The target is an FeoC-type helix-turn-helix domain from a Prosthecochloris protein annotated as a transcriptional regulator. The binder is an antibody Fv, with its heavy chain (HC) and light chain (LC) each numbered sequentially.

Target sequence: MSLVDLKDYLQKRKRVSIGDLSIHFRTSSTALEPMLEHWVRKGSVQKVAHEGCCQGTHVGCSCGGNHQEWYEWTGG

Starting design: VH: EVQLVESGGGLVQPGGSLRLSCAASGFTLSSYESTWVRQAPGKGLEWVSYIYSSGGYTYYADSVKGRFTISRDNSKNTLYLQMNSLRAEDTAVYYCARLPYVNSGEPEEVWGQGTLVTVSS VL: DIQMTQSPSSLSASVGDRVTITCQASQDIENELNWYQQKPGKAPKLLIYDASNLATGVPSRFSGSGSGTDFTFTISSLQPEDIATYYCQQDLYEPWTFGQGTKVEIK

Co-folded model of the target and the binder:
Amino acid sequence: MSLVDLKDYLQKRKRVSIGDLSIHFRTSSTALEPMLEHWVRKGSVQKVAHEGCCQGTHVGCSCGGNHQEWYEWTGG
Amino acid sequence: EVQLVESGGGLVQPGGSLRLSCAASGFTLSSYESTWVRQAPGKGLEWVSYIYSSGGYTYYADSVKGRFTISRDNSKNTLYLQMNSLRAEDTAVYYCARLPYVNSGEPEEVWGQGTLVTVSS
Amino acid sequence: DIQMTQSPSSLSASVGDRVTITCQASQDIENELNWYQQKPGKAPKLLIYDASNLATGVPSRFSGSGSGTDFTFTISSLQPEDIATYYCQQDLYEPWTFGQGTKVEIK
């Protein structure tokens, strides 16, 4: 997969976790990180601190409590 | 003030080795993609090598693969280029540069002054 | 590898003239094209990133346009301090590649 493939997918999805990217592209998170960093540096993508519904424990909330990074399309 | 200062250039015989250093001040080197770019006398620019901020990805131009190694010492805030098996065609001014983050408070691309490497008998 | 071809290789113009440099990529690079200025004896300086965006502190007389394979760099009114060699550079596909450069001189 290429830098263009990654950019196009983020542009389509708007917001996606690195885990979802890894599954979609069949590519490890370690291999994806430098490609995502490229687009973050260029301003097309932003690394997002995910503040989830799981800040307090609630019945029915299943955020998982992991350290998964999220990336958002910034358009630019 | 943000600065990059290269050192380690000089005259070396073919087959020899040199290590270039690029000392960063005013910012944390490991927060940026860092690069080496060279320019042979009277010629254009060539990206030689770069390293992503994470350190998990490095790139080398085909002309230098297996001979040059980019590395970073975060405790010294310094980028290195180890050059082995030097050839006459490696003669150039070598620049280090920090690539900007477009949407950050630090959008400036920063270059060092360059250090001359001359490979000749 | 993506070849970047600049035109012209050199030019002479008068102070106040509009200067135009073109750059052609051997394949589609979207808008991932940068323009650099290099004055004699100095490091390159980024002027334009991603085809049309002015880098911080760069005078507004510099501009860029284009996408795909054809790109244009313009100095709207040439100044004496603009004597330099100008390079286009793509950073979408490895290896990242520069054009051969365009030397700009004052008549």

The site spans two helical stretches of the target, one near the N terminus carrying Val4 and Lys7, the other running from about Thr30 to Arg41 and Lys42 before giving way to a loop. The starting design is our first reference, and each trial modifies the reference of the moment. Nothing here is measured in the lab: structures are predicted, and every effect is judged from the computed interface.

## Trial 1

HC L99W/LC Y93T ranks far lower. In the reference, HC Leu99 lies against target Arg41 and LC Tyr93 against target Val4. Tryptophan may crowd the arginine and threonine may fall short of the valine, but the variant has no reliable pose in which to check.

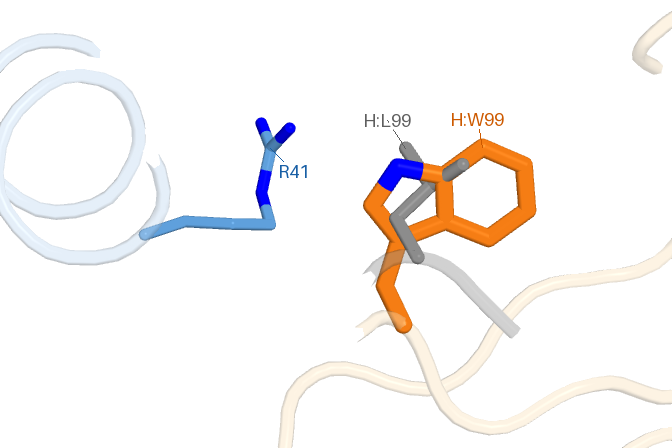
HC L99W beside target Arg41, with the old side chain gray, the new one orange and target residues blue. Only one of the repeated predictions is pictured each time, with dashes for its possible hydrogen bonds; only those that persist from model to model count as bonds in the text.

## Trial 2

With HC V102H/LC D91S, computed binding drops sharply and the placement becomes uncertain. HC Val102 hydrogen-bonds backbone to backbone with target Arg41 and rests on Lys42, which also forms a salt bridge with LC Asp91. Serine removes that charge and histidine adds polar bulk, so both plausibly disturb the lysine's surroundings.

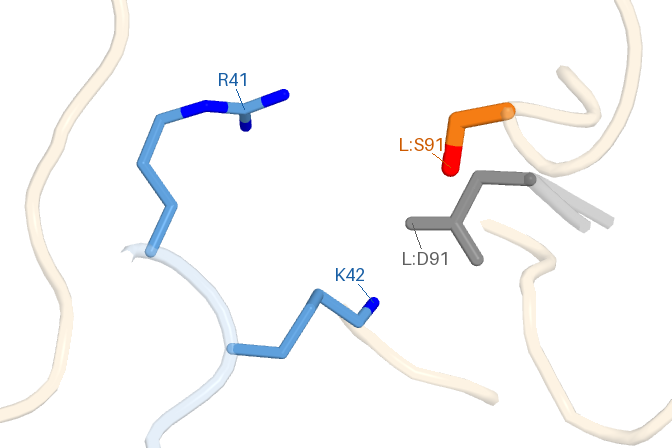
LC D91S with target Arg41 and Lys42.

## Trial 3

HC Y52A/LC D91Q is expected to hurt. Alanine gives up the packing of HC Tyr52 on target Pro34 and only grazes Glu37. LC Gln91 hydrogen-bonds to target Arg41 and Lys42, but being neutral cannot replace the salt bridge. LC Glu32 also loses its salt bridge to target Lys7, so the cost may be spread across the interface.

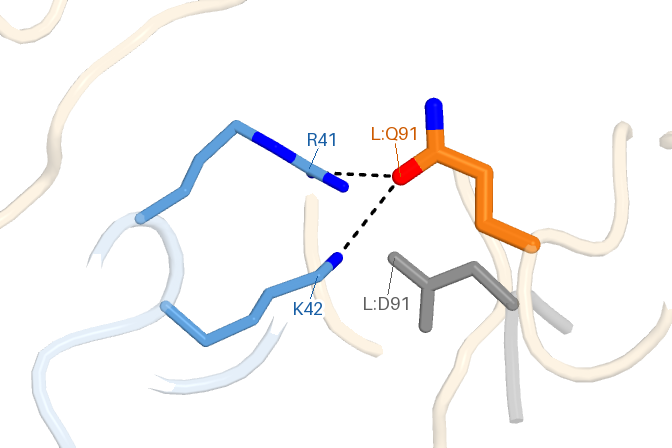
LC D91Q near target Arg41 and Lys42.

## Trial 4

HC L99M/LC L92F is predicted to destabilize the complex severely. The original leucines cover target Arg41 (from HC) and Val4 and Trp39 (from LC). Both replacements are hydrophobic, which suggests that shape matters too, though no dependable pose emerges to show a misfit.

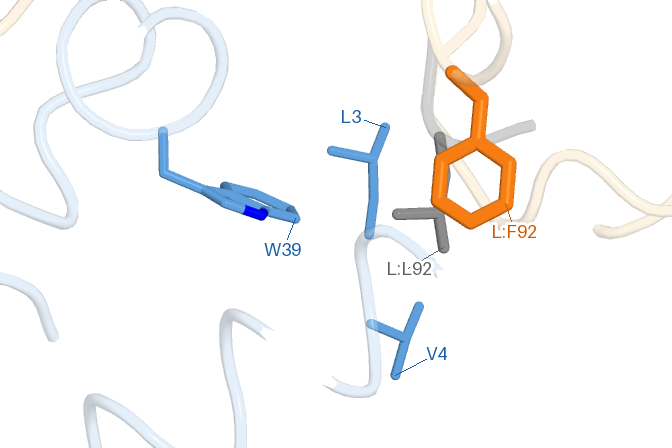
LC L92F among target Leu3, Val4 and Trp39.

## Trial 5

LC D50S/E94Y ranks higher and becomes the reference. LC Glu94 has no steady partner, whereas tyrosine packs on target Leu3, and LC Asn31 gains a hydrogen bond to Lys7. LC Ser50 merely brushes target Lys42, giving up a salt bridge, and the hydrogen bond from HC Ser53 to target Glu37 disappears. The new hydrophobic contact may outweigh these losses, especially as Lys42 still has LC Glu32 and Asp91 as partners.

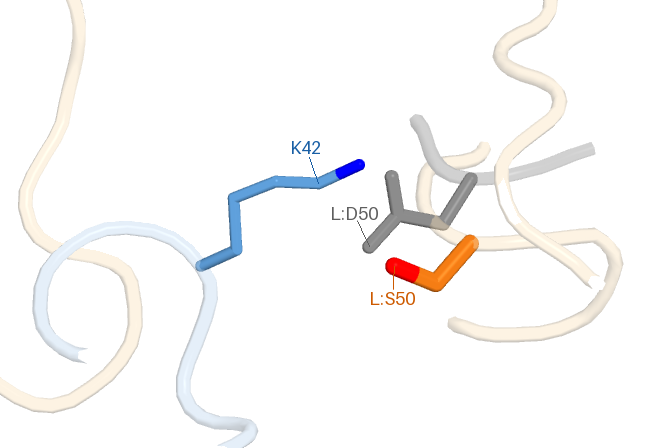
LC D50S next to target Lys42.

## Trial 6

Computed binding falls steeply with LC S50G/D91L, and the pose cannot be trusted. LC Ser50 has little contact to lose. LC Asp91 packs on target His38 and Lys42, hydrogen-bonds to His38 through its backbone and pairs with the lysine's charge. Leucine cannot supply that charge, making it the likelier culprit.

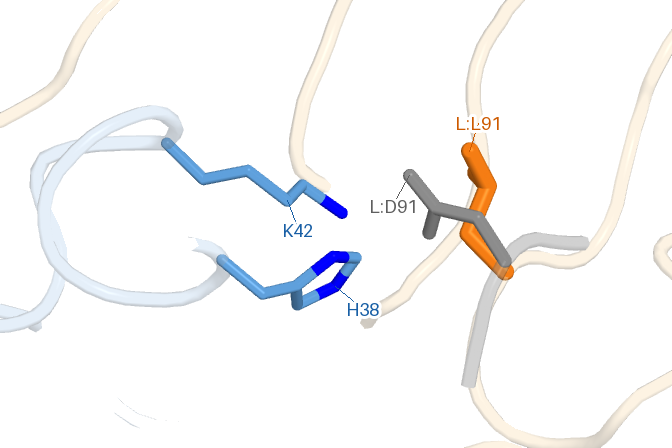
LC D91L, laid onto the earlier design's pose, with target His38 and Lys42.

## Trial 7

HC L99I/LC E30D is expected to hurt badly, leaving no credible pose. Isoleucine moves the branch point of the side chain that meets target Arg41. Aspartate shortens LC Glu30, which forms a salt bridge with target Lys7 while sitting near the like-charged Asp8. Conservative as these substitutions look, at least one is poorly tolerated.

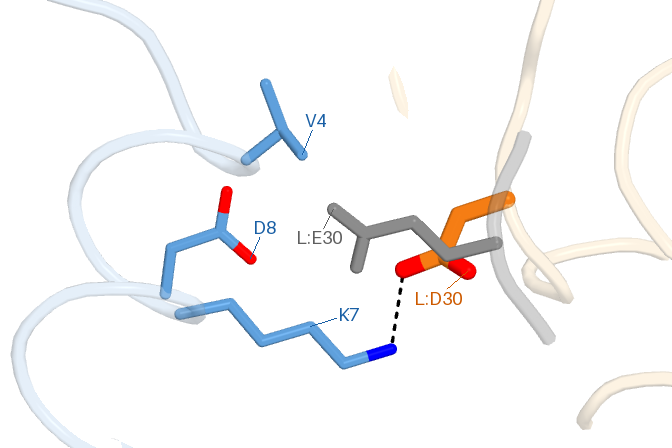
LC E30D with target Val4, Lys7 and Asp8.

## Trial 8

HC E33H/P100D ranks much lower, and the Fv finds no convincing position. Histidine removes the acid that pairs with target Arg41. HC Pro100 hardly contacts that arginine, but its ring may constrain CDR-H3, and a new acid here evidently does not rescue the pair.

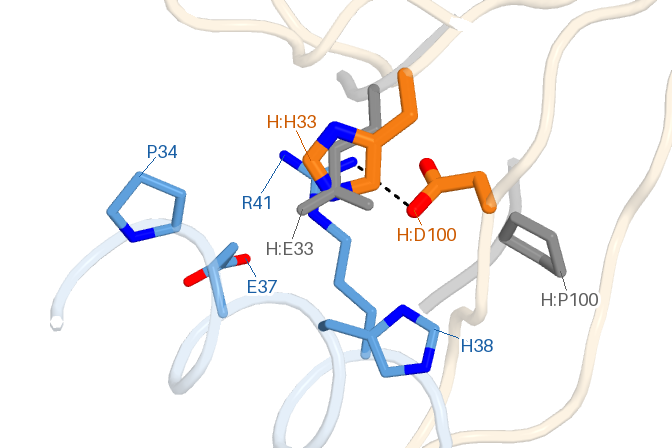
HC E33H and P100D with target Pro34, Glu37, His38 and Arg41.

## Trial 9

HC S54K/Y101W is predicted to stabilize the complex, and both substitutions carry forward. Tryptophan loses the tyrosine's hydrogen bond to target Glu37, but keeps the packing on Glu37 and Arg41 and extends it to Val40. HC Ser53 regains its hydrogen bond to Glu37. HC Lys54 just reaches target Glu33, where serine has no steady contact. The broader ring and the complementary charge could both contribute.

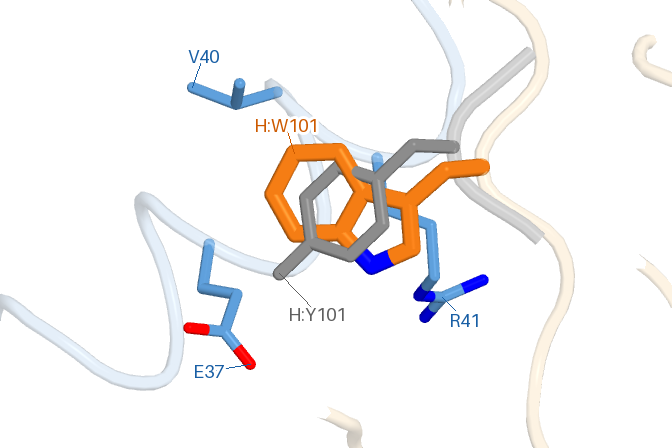
HC Y101W against target Glu37, Val40 and Arg41.

## Trial 10

HC Y52M/W101D sends computed binding far down. HC Tyr52 covers target Glu33, Pro34 and Glu37, and methionine misses Glu37. HC Asp101 keeps only the tryptophan's contact with target Arg41 and brings negative charge to the neighborhood of Glu37. Losing two aromatic faces probably costs more than new hydrogen bonds elsewhere repay.

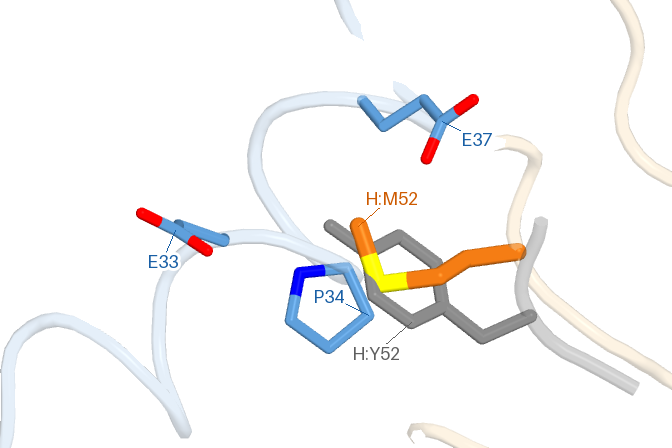
HC Y52M with target Glu33, Pro34 and Glu37.

## Trial 11

HC Y52H/L99P is predicted to be strongly destabilizing. HC His52 packs on target Pro34 and Glu37, hydrogen-bonding to the latter, but leaves Glu33. HC Pro99 still meets target Arg41. Farther away, LC Tyr93 and Tyr94 come off target Val4 and Leu3, and LC Asn31 releases Lys7. This suggests a shift of the whole Fv, perhaps because proline reshapes CDR-H3.

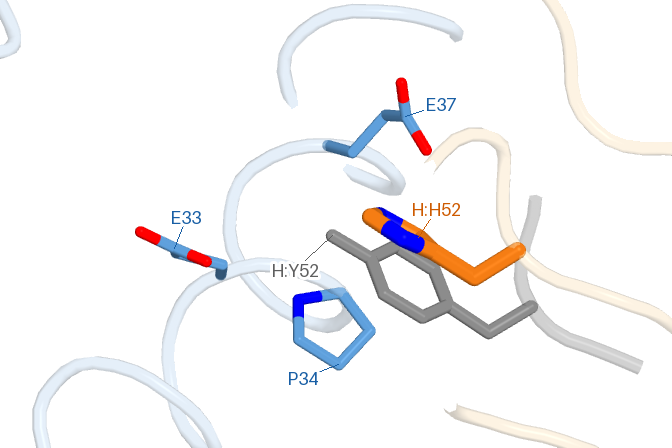
HC Y52H beside target Glu33, Pro34 and Glu37.

## Trial 12

HC Y57S/P100I ranks lower. HC Tyr57 spreads over target Thr30, Ala31 and Pro34 and hydrogen-bonds to the Ala31 backbone, while serine retains only Pro34. Isoleucine, like proline, scarcely reaches target Arg41. The lost tyrosine contacts are the simplest explanation, although LC Asn31 and Glu32 also lose their polar links to target Lys7.

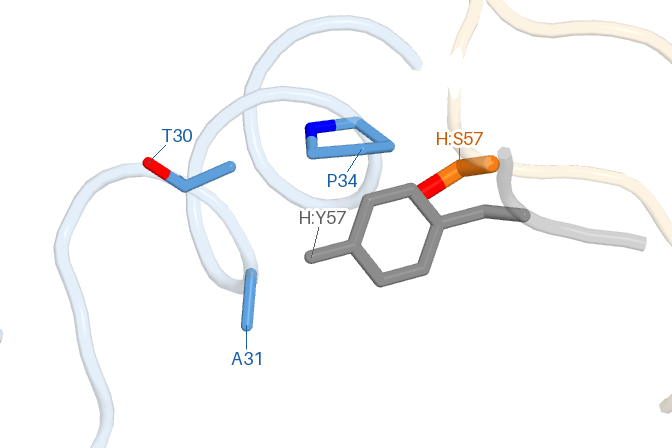
HC Y57S with target Thr30, Ala31 and Pro34.

## Trial 13

For HC E33Q/LC L92Q, computed binding goes down by a wide margin. HC Gln33 hydrogen-bonds to target Glu37, Arg41 and the Pro34 backbone and removes a like-charge contact with Glu37, but forfeits the Arg41 salt bridge. LC Gln92 stays on target Val4 and hydrogen-bonds to Lys7, but abandons Trp39. Extra hydrogen bonds seem a poor exchange for an ion pair and hydrophobic packing.

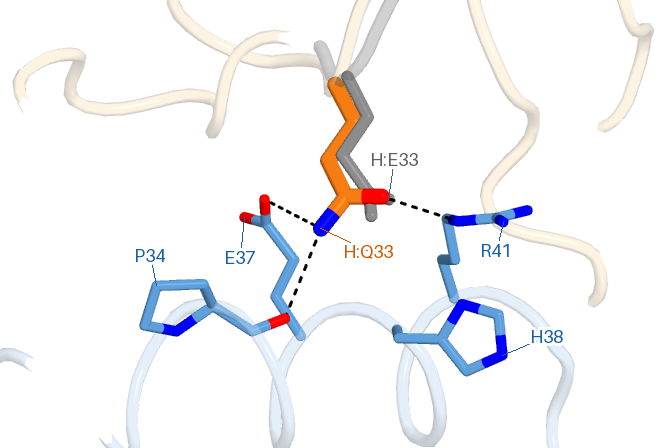
HC E33Q among target Pro34, Glu37, His38 and Arg41.

## Trial 14

LC L92I/Y94F is expected to hurt. Isoleucine still packs on target Val4 and Trp39, and phenylalanine on Leu3, so the contacts do not explain the result. The altered branching or the missing hydroxyl could matter in subtler ways.

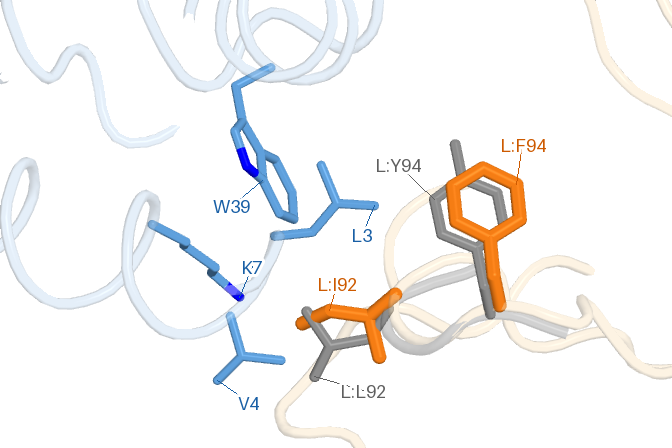
LC L92I and Y94F with target Leu3, Val4, Lys7 and Trp39.

## Trial 15

HC Y52G/LC D91Y ranks far below the reference, with no well-defined pose. Glycine removes the ring that covers target Glu33, Pro34 and Glu37, while tyrosine puts a bulky neutral group where an acid pairs with target Lys42. Either could account for the drop.

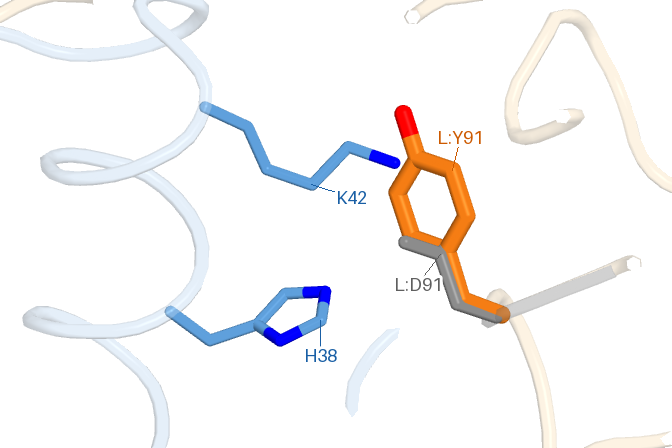
LC D91Y, laid onto the earlier design's pose, near target His38 and Lys42.

## Trial 16

HC N103Q/LC Y93L is predicted to destabilize the complex greatly, and its placement is unreliable. HC Asn103 only skims target Gly43, and LC Tyr93 packs on target Val4. As in the first trial, losing this tyrosine accompanies a large fall, which hints that the ring matters without clearing the longer glutamine.

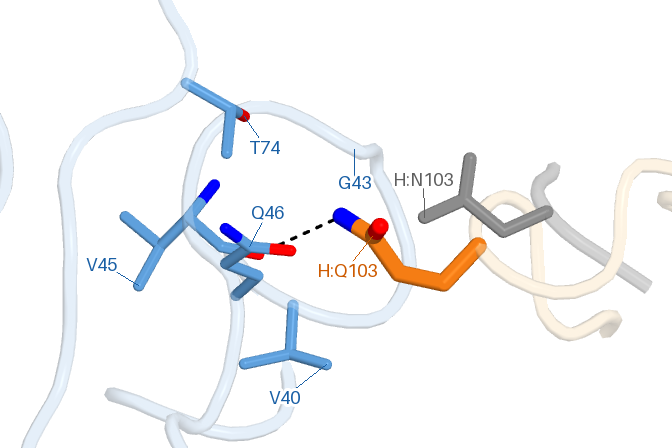
HC N103Q with target Val40, Gly43, Val45, Gln46 and Thr74.

## Trial 17

HC L99A/LC D91W is expected to do great harm, and yields no trustworthy pose. Alanine offers target Arg41 much less surface than leucine does. Tryptophan removes the countercharge for target Lys42 and may crowd His38. Neither position has been changed alone, so the blame cannot be divided.

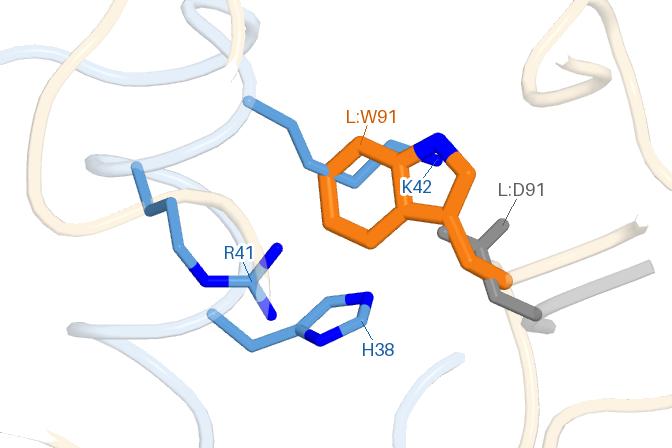
LC D91W, laid onto the earlier design's pose, with target His38, Arg41 and Lys42.

## Trial 18

Computed binding goes up with HC V102L/LC W96F, which becomes the reference. HC Leu102 preserves the backbone hydrogen bond to target Arg41 and the packing on Lys42. LC Phe96 keeps the tryptophan's contact with target His38 and adds Leu3, and LC Asp91 packs on His38 again. The smaller ring may allow a better fit here, although HC Trp101 loses its packing on target Glu37 and HC Glu33 its packing on Arg41.

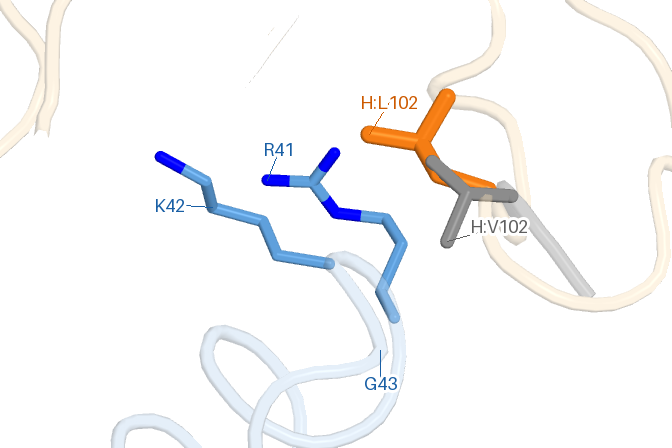
HC V102L with target Arg41, Lys42 and Gly43.

## The resulting design

The best design overall carries HC S54K/Y101W/V102L and LC D50S/E94Y/W96F. It ranks far higher than the start, with a confidently predicted interface in which HC Lys54 now forms a salt bridge with target Glu33.

Final design: VH: EVQLVESGGGLVQPGGSLRLSCAASGFTLSSYESTWVRQAPGKGLEWVSYIYSKGGYTYYADSVKGRFTISRDNSKNTLYLQMNSLRAEDTAVYYCARLPWLNSGEPEEVWGQGTLVTVSS VL: DIQMTQSPSSLSASVGDRVTITCQASQDIENELNWYQQKPGKAPKLLIYSASNLATGVPSRFSGSGSGTDFTFTISSLQPEDIATYYCQQDLYYPFTFGQGTKVEIK

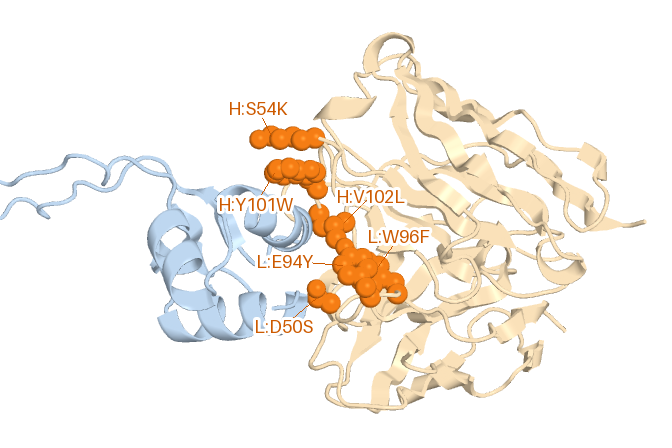
The whole final complex, with the target pale blue, the binder pale orange and side chains that differ from the start as orange spheres.

## What this target wants

Every substitution comes with a partner, so preferences at single positions are inferences. The predictions favor acids facing the target's basic residues: HC Glu33 for Arg41, LC Asp91 and Glu32 for Lys42, and LC Glu30 and Glu32 for Lys7. The acid at LC 50 appears dispensable, and a lysine at HC 54 suits target Glu33.

Around these charges, they favor well-fitted hydrophobic and aromatic side chains. HC Tyr52 and Tyr57 cover the surface around target Pro34, HC Leu99 and Trp101 lie on Arg41, and HC Leu102 rests on Lys42 while hydrogen-bonding to the Arg41 backbone. LC Leu92, Tyr93, Tyr94 and Phe96 together cover target Leu3, Val4, His38 and Trp39.

The predictions argue against neutralizing HC Glu33 or LC Asp91, shrinking the tyrosines, or trading packing for extra hydrogen bonds. They also argue against treating hydrophobic residues as interchangeable, since every variant that replaces HC Leu99 or LC Leu92 ranks lower, even with isoleucine.